# Shaping a minibinder against a salmonid Ig-like domain

Target sequence: MAESRVHNQFKLTSKNYVEADVGEEVTLPCHLSPDTSAVATTIRWFKGTECIYLYKNGQVTERSGYKGRVSLITQELERGNVSLRLRDFRWSDTGFYICQVIHGEQKEEAAVGLRDREGKCSRTPVMFLNT

Starting binder sequence: EISDLRLLEVMLQQVEELIKEAKKKKSSKKIRKKAKKLRKVLKRYIKRQEEGGGDPVTESELQELIDQFVDVYFDDADQ

The predicted pose of the binder on its target:
Amino acid sequence: MAESRVHNQFKLTSKNYVEADVGEEVTLPCHLSPDTSAVATTIRWFKGTECIYLYKNGQVTERSGYKGRVSLITQELERGNVSLRLRDFRWSDTGFYICQVIHGEQKEEAAVGLRDREGKCSRTPVMFLNT
Amino acid sequence: EISDLRLLEVMLQQVEELIKEAKKKKSSKKIRKKAKKLRKVLKRYIKRQEEGGGDPVTESELQELIDQFVDVYFDDADQ
Repeated sequence: MAESRVHNQFKLTSKNYVEADVGEEVTLPCHLSPDTSAVATTIRWFKGTECIYLYKNGQVTERSGYKGRVSLITQELERGNVSLRLRDFRWSDTGFYICQVIHGEQKEEAAVGLRDREGKCSRTPVMFLNT
Repeated sequence: EISDLRLLEVMLQQVEELIKEAKKKKSSKKIRKKAKKLRKVLKRYIKRQEEGGGDPVTESELQELIDQFVDVYFDDADQ
């Protein structure tokens, strides 16, 4: 199955990072290139090494800490847009995300950093519990 | 499902792309320096993880690398 024309036709593109304000929605970009439908693919999103979102065979699985906050843009899958919307951004959501798309034997990955717009230095994201 | 080694490898790929883009622009010395430093550190951790003889990379170390990756684009004023 290696070298199938269909299986070897896409790459993933994204950005190095995106920024968000706390409480708002952010889109973690990921797009197949060239534009190829992702409806029949397996799509996984990771924060670090942890899978937070799985789409396979039209079915969606969300990790409990992200339930109700993450989604694909369903109508965009036909165009190869597999970006993840993350609602209600929290500073604990900052980190490194990987989008993974599997079609047949082809597996492609792209990554994007997510940070609070004010940055770590302009805020104290770690709570001091002893006051 | 994604291993610590694979996460490090994907970060390295992204850093290599950043270095290439920064060379094309010639405008971002600080970004290029930070990216090259991070590349060197990532290569060390990858080698350590592949050889298996040393301690595995810790979650704290991974988080520090992720923080450095996100911070590559920051223009620090004389820190």

The target is an Ig-like domain-containing protein from Salmoninae, possibly just one domain of it, and the design is a 79-residue helical minibinder. Every structure and binding outcome here comes from computation, not measurement.

The site centres on the target's Phe96, which forms a hydrophobic patch with Phe46 and Ile98. The starting binder covers it with Ile2 from its opening loop, Leu7, Val10 and Met11 from helix 1, and Ile66 and Phe69 from helix 3. Around the patch lie the target's Asn16, Tyr17, Arg44, Glu109 and Arg115.

## Helix 3 and the hydrophobic patch

The first candidate has serine in place of Phe74 and glycine in place of Ala77, and is predicted to bind more tightly than the starting design. Phe74 lies against the target's Arg115, which the small serine only grazes, and position 77 has no lasting contact either way. The binder's Gln14 also gains a hydrogen bond to the backbone of the target's Lys15. A polar residue may suit this charged edge, though the two effects cannot be separated. Both substitutions carry forward.

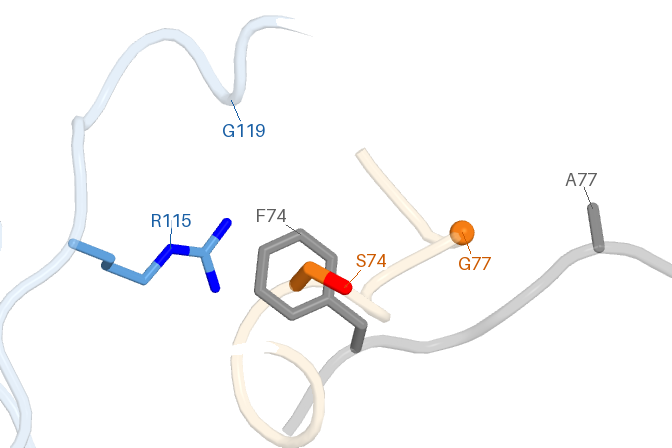
Serine in place of Phe74 and glycine in place of Ala77 near the target's Arg115 and Gly119, with old side chains gray, new ones orange and target residues blue. Only one of the repeated predictions is pictured each time, with dashes for its possible hydrogen bonds; a bond that most other predictions lack is treated as absent in the text.

Carrying histidine in place of Met11 and tyrosine in place of Glu59, the binder falls far below the best design so far in predicted binding. No reliable placement on the target emerges. Met11 normally rests on the target's Phe96 while Glu59 has no steady partner, so the more polar histidine is the likelier culprit.

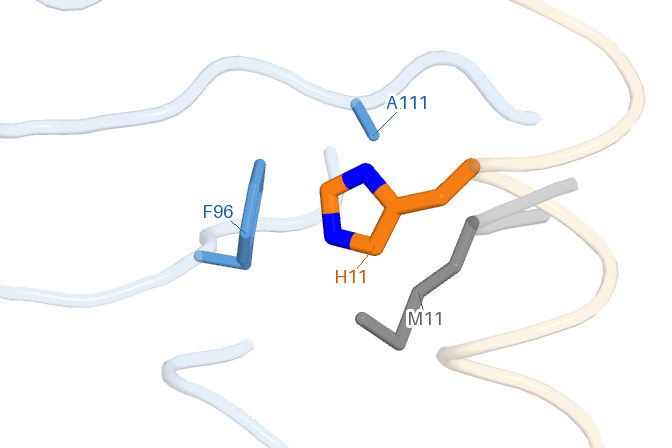
Histidine in place of Met11, with the target's Phe96 and Ala111.

Set methionine in place of Val70 against the best design so far, and the predicted advantage goes heavily to the existing design. Valine sits against the target's Gly95 and Arg115. A long side chain may not fit there, but the variant's position is too uncertain to tell.

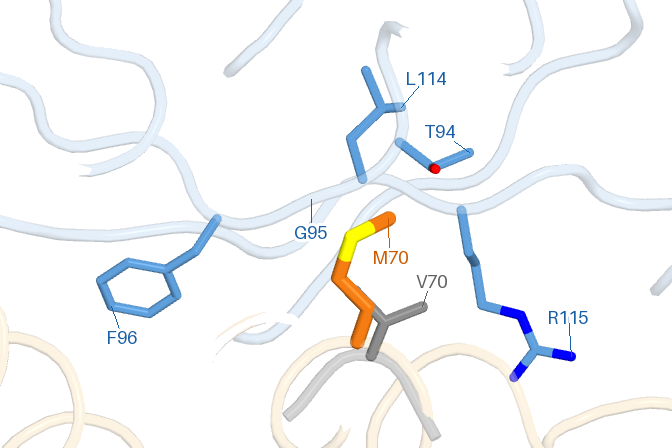
Methionine in place of Val70, overlaid on the earlier design's pose, with the target's Gly95, Phe96 and Arg115.

For tryptophan in place of Ile2, the computed outcome is negative for binding. Isoleucine nestles against the target's Phe46 and Ile98, whereas the variant has no dependable binding mode. Both residues are hydrophobic, which suggests a problem of size or shape. Ile2 stays.

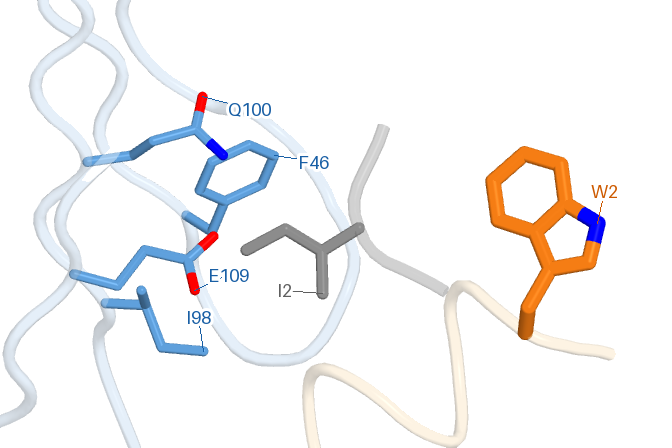
Tryptophan in place of Ile2, overlaid on the earlier design's pose, with the target's Phe46 and Ile98.

## Around the target's Phe96 and Asn16

The variant with isoleucine in place of Val10 and glutamine in place of Tyr73 is expected to bind more tightly than the best design so far. Isoleucine meets the same target residues as valine, Phe96, Ile98 and Glu109, with an extra carbon that may fill the space better.

Glutamine keeps tyrosine's contacts with the target's Asn16 and Tyr17 and adds a hydrogen bond to the Tyr17 backbone, a natural partner for an amide. Hydrogen bonds from the binder's backbone at 73 to the target's Arg115, and from the binder's Gln14 to the target's Asn16, disappear. Either substitution could explain the gain, and both are kept.

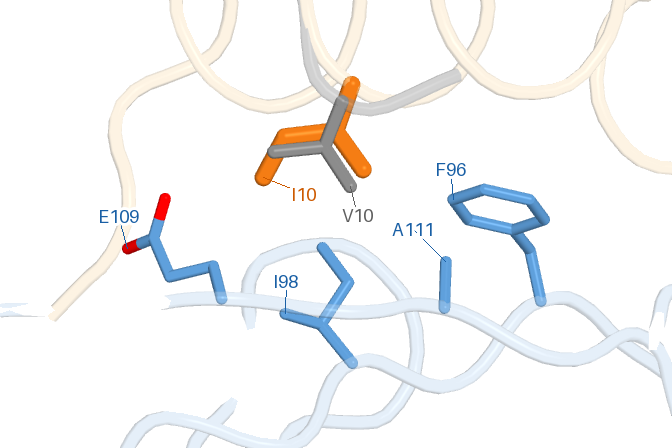
Isoleucine in place of Val10, with the target's Phe96, Ile98 and Glu109.

With methionine in place of Gln14 and serine in place of Glu21, the binder is impaired in modelled binding. Gln14, on helix 1, hydrogen-bonds to the target's backbone at Lys15 and Ala111. Methionine still touches Ala111 and reaches the target's Phe96, but cannot supply those bonds. This probably explains the loss, since position 21 stays out of steady contact.

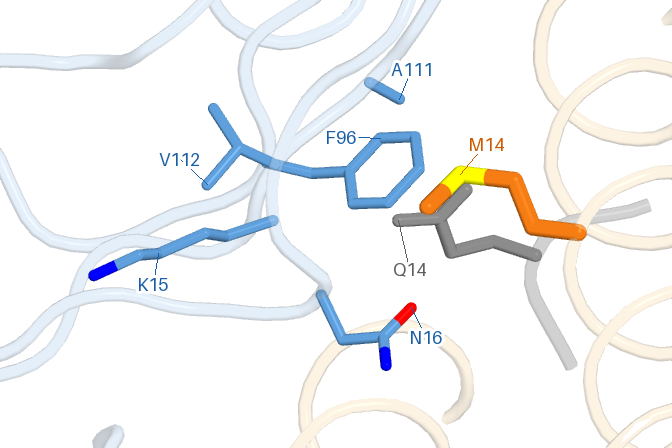
Methionine in place of Gln14, with the target's Lys15, Phe96 and Ala111.

Valine in place of both Ile2 and Ile66, weighed against the best design so far, leaves a large predicted advantage with the isoleucines. Val2 keeps the target's Phe46 but trades Ile98 for Thr49, while Val66 still meets the target's Gly95 and Phe96. The binder shifts, and its Gln14 loses the bond to the target's Lys15. New contacts, including a salt bridge from the binder's Asp67 to the target's Arg123, do not compensate. Shorter side chains may seat the binder less snugly.

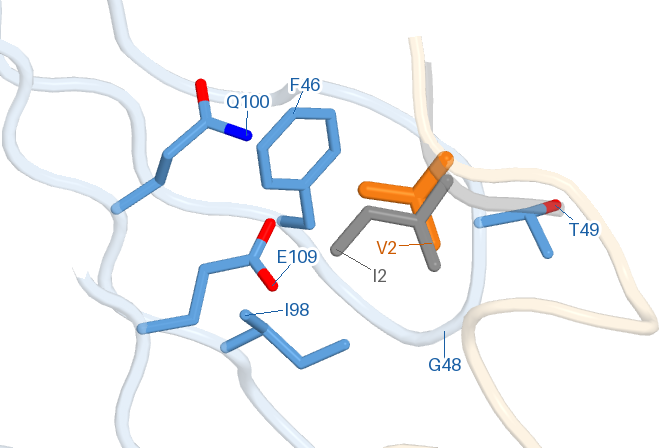
Valine in place of Ile2, with the target's Phe46, Thr49 and Ile98.

For serine in place of Leu7 together with methionine in place of Ile10, the computed outcome is strongly negative. Leucine lies across the target's Gly48, Thr49 and Phe96, which serine hardly reaches. Methionine retains isoleucine's partners and adds the target's Ala110, but the binder shifts and again loses the bond to the target's Lys15. Removing leucine's hydrophobic bulk is a plausible cause, though methionine may contribute.

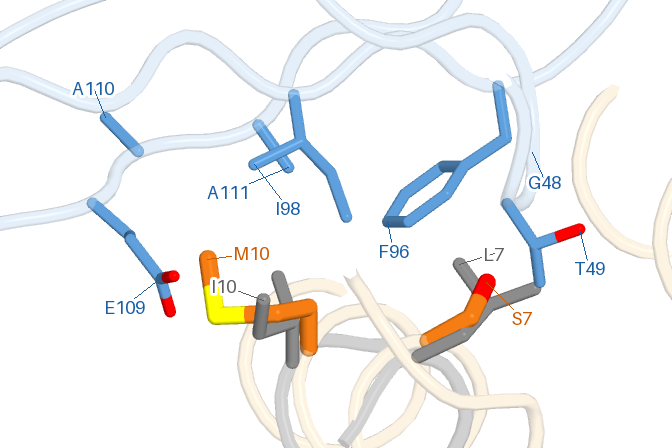
Serine in place of Leu7 and methionine in place of Ile10, with the target's Gly48, Thr49, Phe96 and Ile98.

## The surface by the target's Gly95

The candidate with leucine in place of Val70 is predicted to bind more tightly than the best design so far. Valine touches the target's Gly95 and Arg115, while leucine spans Gly95 and Gly113. Glycines have no side chain, so they leave a shallow space on a strand that leucine appears to fill well. Leu70 carries forward.

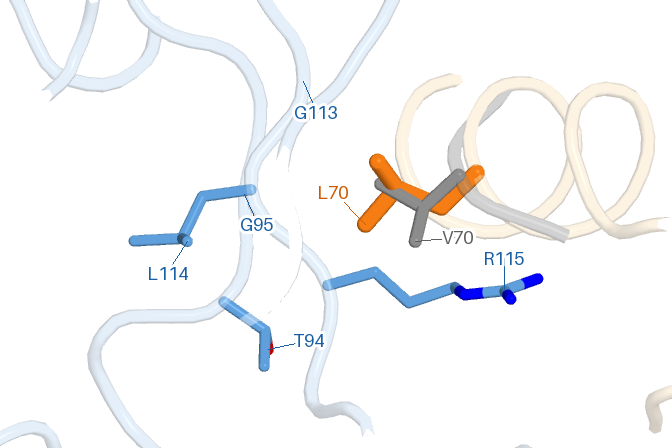
Leucine in place of Val70, with the target's Gly95, Gly113 and Arg115.

Carrying valine in place of both Ile10 and Leu70, the binder is greatly impaired in predicted binding. Position 10 loses the target's Glu109, position 70 loses its Gly113, and the binder's Glu1 gives up a salt bridge to the target's Arg44. Undoing Leu70 should account for part of the drop, and its size hints that Ile10 matters too.

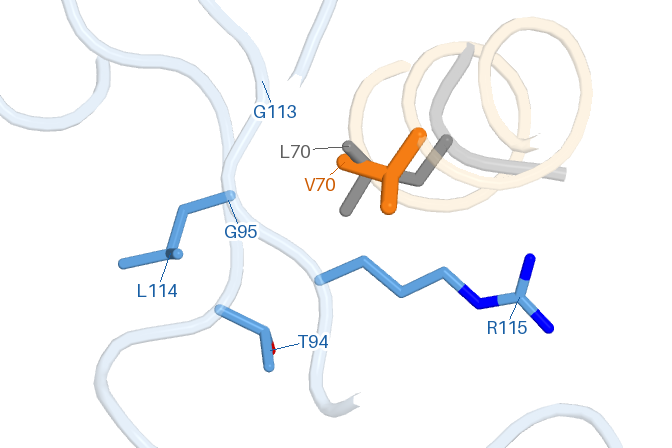
Valine in place of Leu70, with the target's Gly95 and Gly113.

Between phenylalanine in place of Leu70 and the best design so far, the modelled advantage lies with leucine by a wide margin. Leucine's fit over the target's glycines gives way to a complex with no trustworthy arrangement. Together with the methionine result, this suggests that the space needs a particular shape, and extra hydrophobic bulk is not enough.

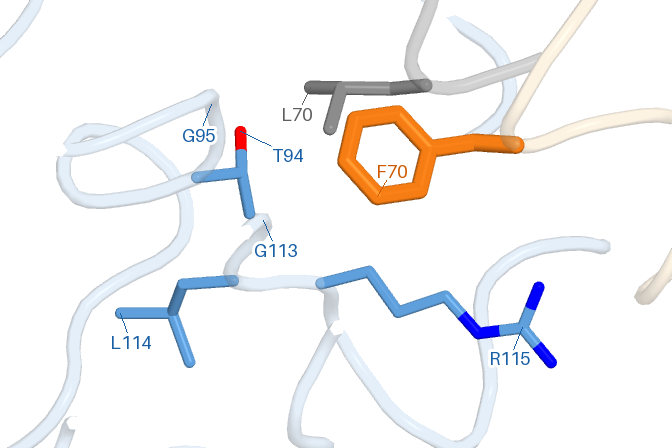
Phenylalanine in place of Leu70, with the target's Gly95, Gly113 and Leu114.

## Helix 1 facing the target's Phe96 and Glu109

With tryptophan in place of Met11 and tyrosine in place of Gln79, the computed outcome is sharply negative for binding. Met11 contacts the target's Phe96, while Gln79, at the binder's tail, has no stable contact. The variant cannot be placed with confidence, so crowding by tryptophan is only a guess.

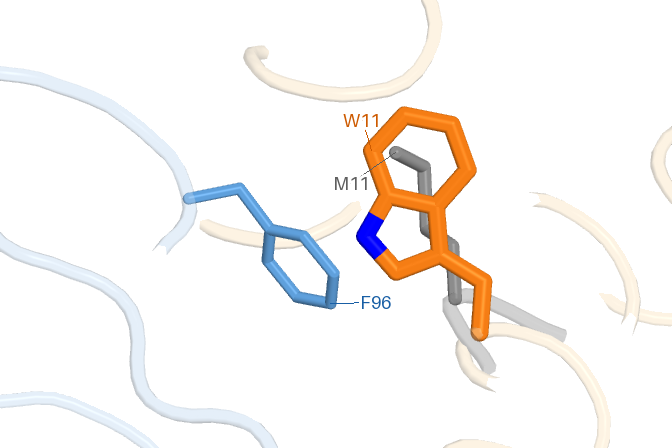
Tryptophan in place of Met11, with the target's Phe96.

The variant with glutamine in place of Arg6 is expected to bind less tightly than the best design so far. Arginine forms a salt bridge with the target's Glu109, whereas neutral glutamine merely brushes the target's Lys107. The binder's Ile2 picks up the target's Thr49, apparently too little to replace the charge pair.

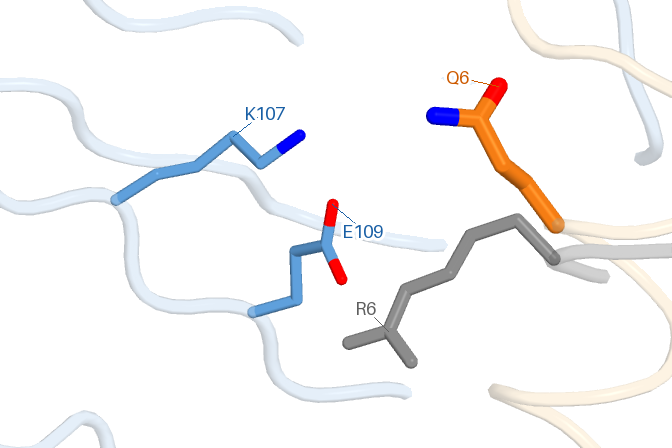
Glutamine in place of Arg6, with the target's Lys107 and Glu109.

Given tyrosine in place of Arg6 and methionine in place of Ile10, the binder is much weaker in modelled binding. It sits in a different pose, without Arg6's salt bridge. Tyr6 skims the target's Thr94 and Arg115, and position 10 leaves the target's Phe96, Ile98 and Glu109 for Thr94 and Gly95. The replaced pair may help hold helix 1 in register, and both original residues stay.

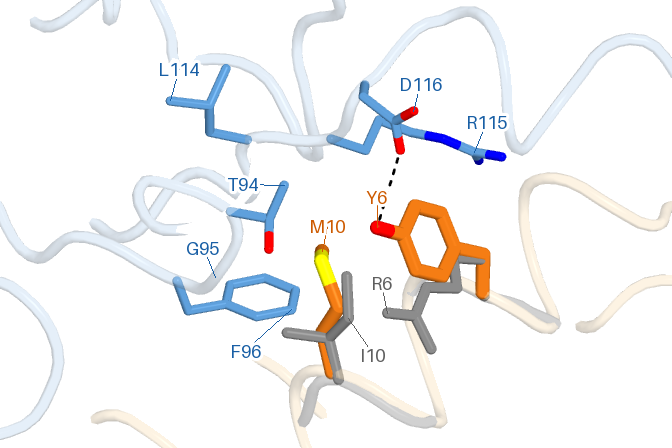
Tyrosine in place of Arg6 and methionine in place of Ile10, with the old binder overlaid on the new pose near the target's Thr94, Gly95 and Arg115.

## Helix 3 and the target's Tyr17 and Lys120

Compare histidine in place of Asp75 with the best design so far, and the predicted advantage goes strongly to aspartate. Asp75 pairs with the target's Lys120, while histidine finds no steady partner. Losing the negative charge probably costs more than the binder gains from its Ser74 settling against the target's Tyr17.

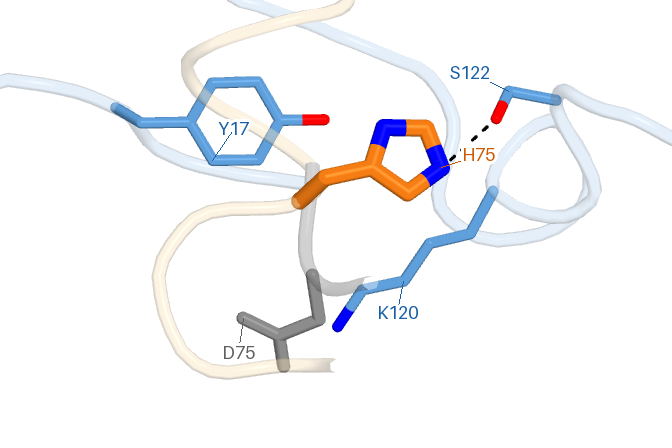
Histidine in place of Asp75, with the target's Tyr17, Lys120 and Ser122.

For leucine in place of Phe69 and alanine in place of Gly77, the computed outcome is positive for binding. Leucine keeps the contact with the target's Phe96. The restored alanine, which generally favors a helix more than glycine does, now touches the target's Tyr17.

The binder's Ser74 also rests on that tyrosine and hydrogen-bonds to it instead of to the target's Arg115, which now pairs with the binder's Asp71. The binder's Glu1 and Ile66 lose the target's Arg44 and Gly95, respectively. Helix 3 may be better seated, though neither substitution can take sole credit. Both are kept.

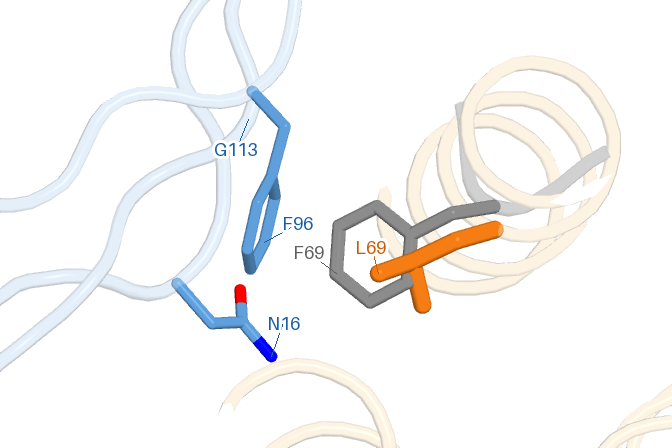
Leucine in place of Phe69, with the target's Asn16, Phe96 and Gly113.

## The whole interface

The best design overall is: EISDLRLLEIMLQQVEELIKEAKKKKSSKKIRKKAKKLRKVLKRYIKRQEEGGGDPVTESELQELIDQLLDVQSDDADQ

It differs from the start by Ile10, Leu69, Leu70, Gln73 and Ser74, and is predicted to bind far better, with a confidently modelled interface.

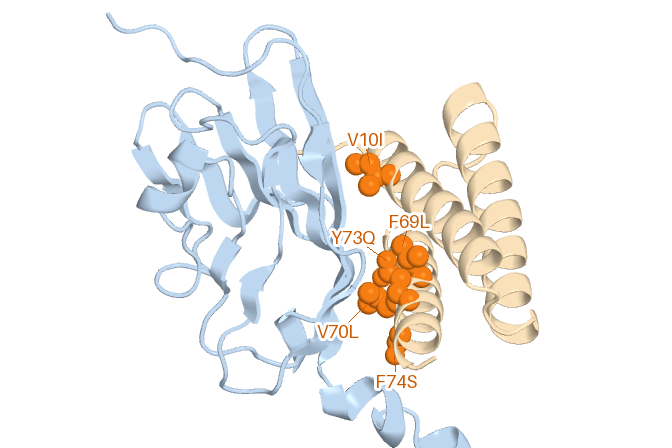
The final complex, with the target pale blue, the binder pale orange and side chains that differ from the start as orange spheres.

The predictions favor closely fitted hydrophobic side chains over the target's Phe46, Phe96 and Ile98, supplied by the binder's Ile2, Leu7, Ile10, Met11, Ile66 and Leu69. The clearest preference is at binder position 70, where leucine covers the target's Gly95 and Gly113 and outperforms valine, methionine and phenylalanine.

Around that core, the favored design offers amides at 14 and 73 to the target's backbone, small residues at 74 and 77 to its Tyr17, and a positive charge at 6 to its Glu109. Acidic residues on helix 3 face the target's Arg115 and Lys120. The binder's Asp71 and Asp78 make those pairs in the final model, and the earlier result argues for keeping Asp75 too.

The predictions discourage large rings at binder positions 2 and 70, and removing the charges at 6 and 75. Less certainly, because the substitutions come in pairs, they also discourage shrinking the core residues at 2, 7, 10 and 66, replacing Met11, or using methionine at 10 or 14.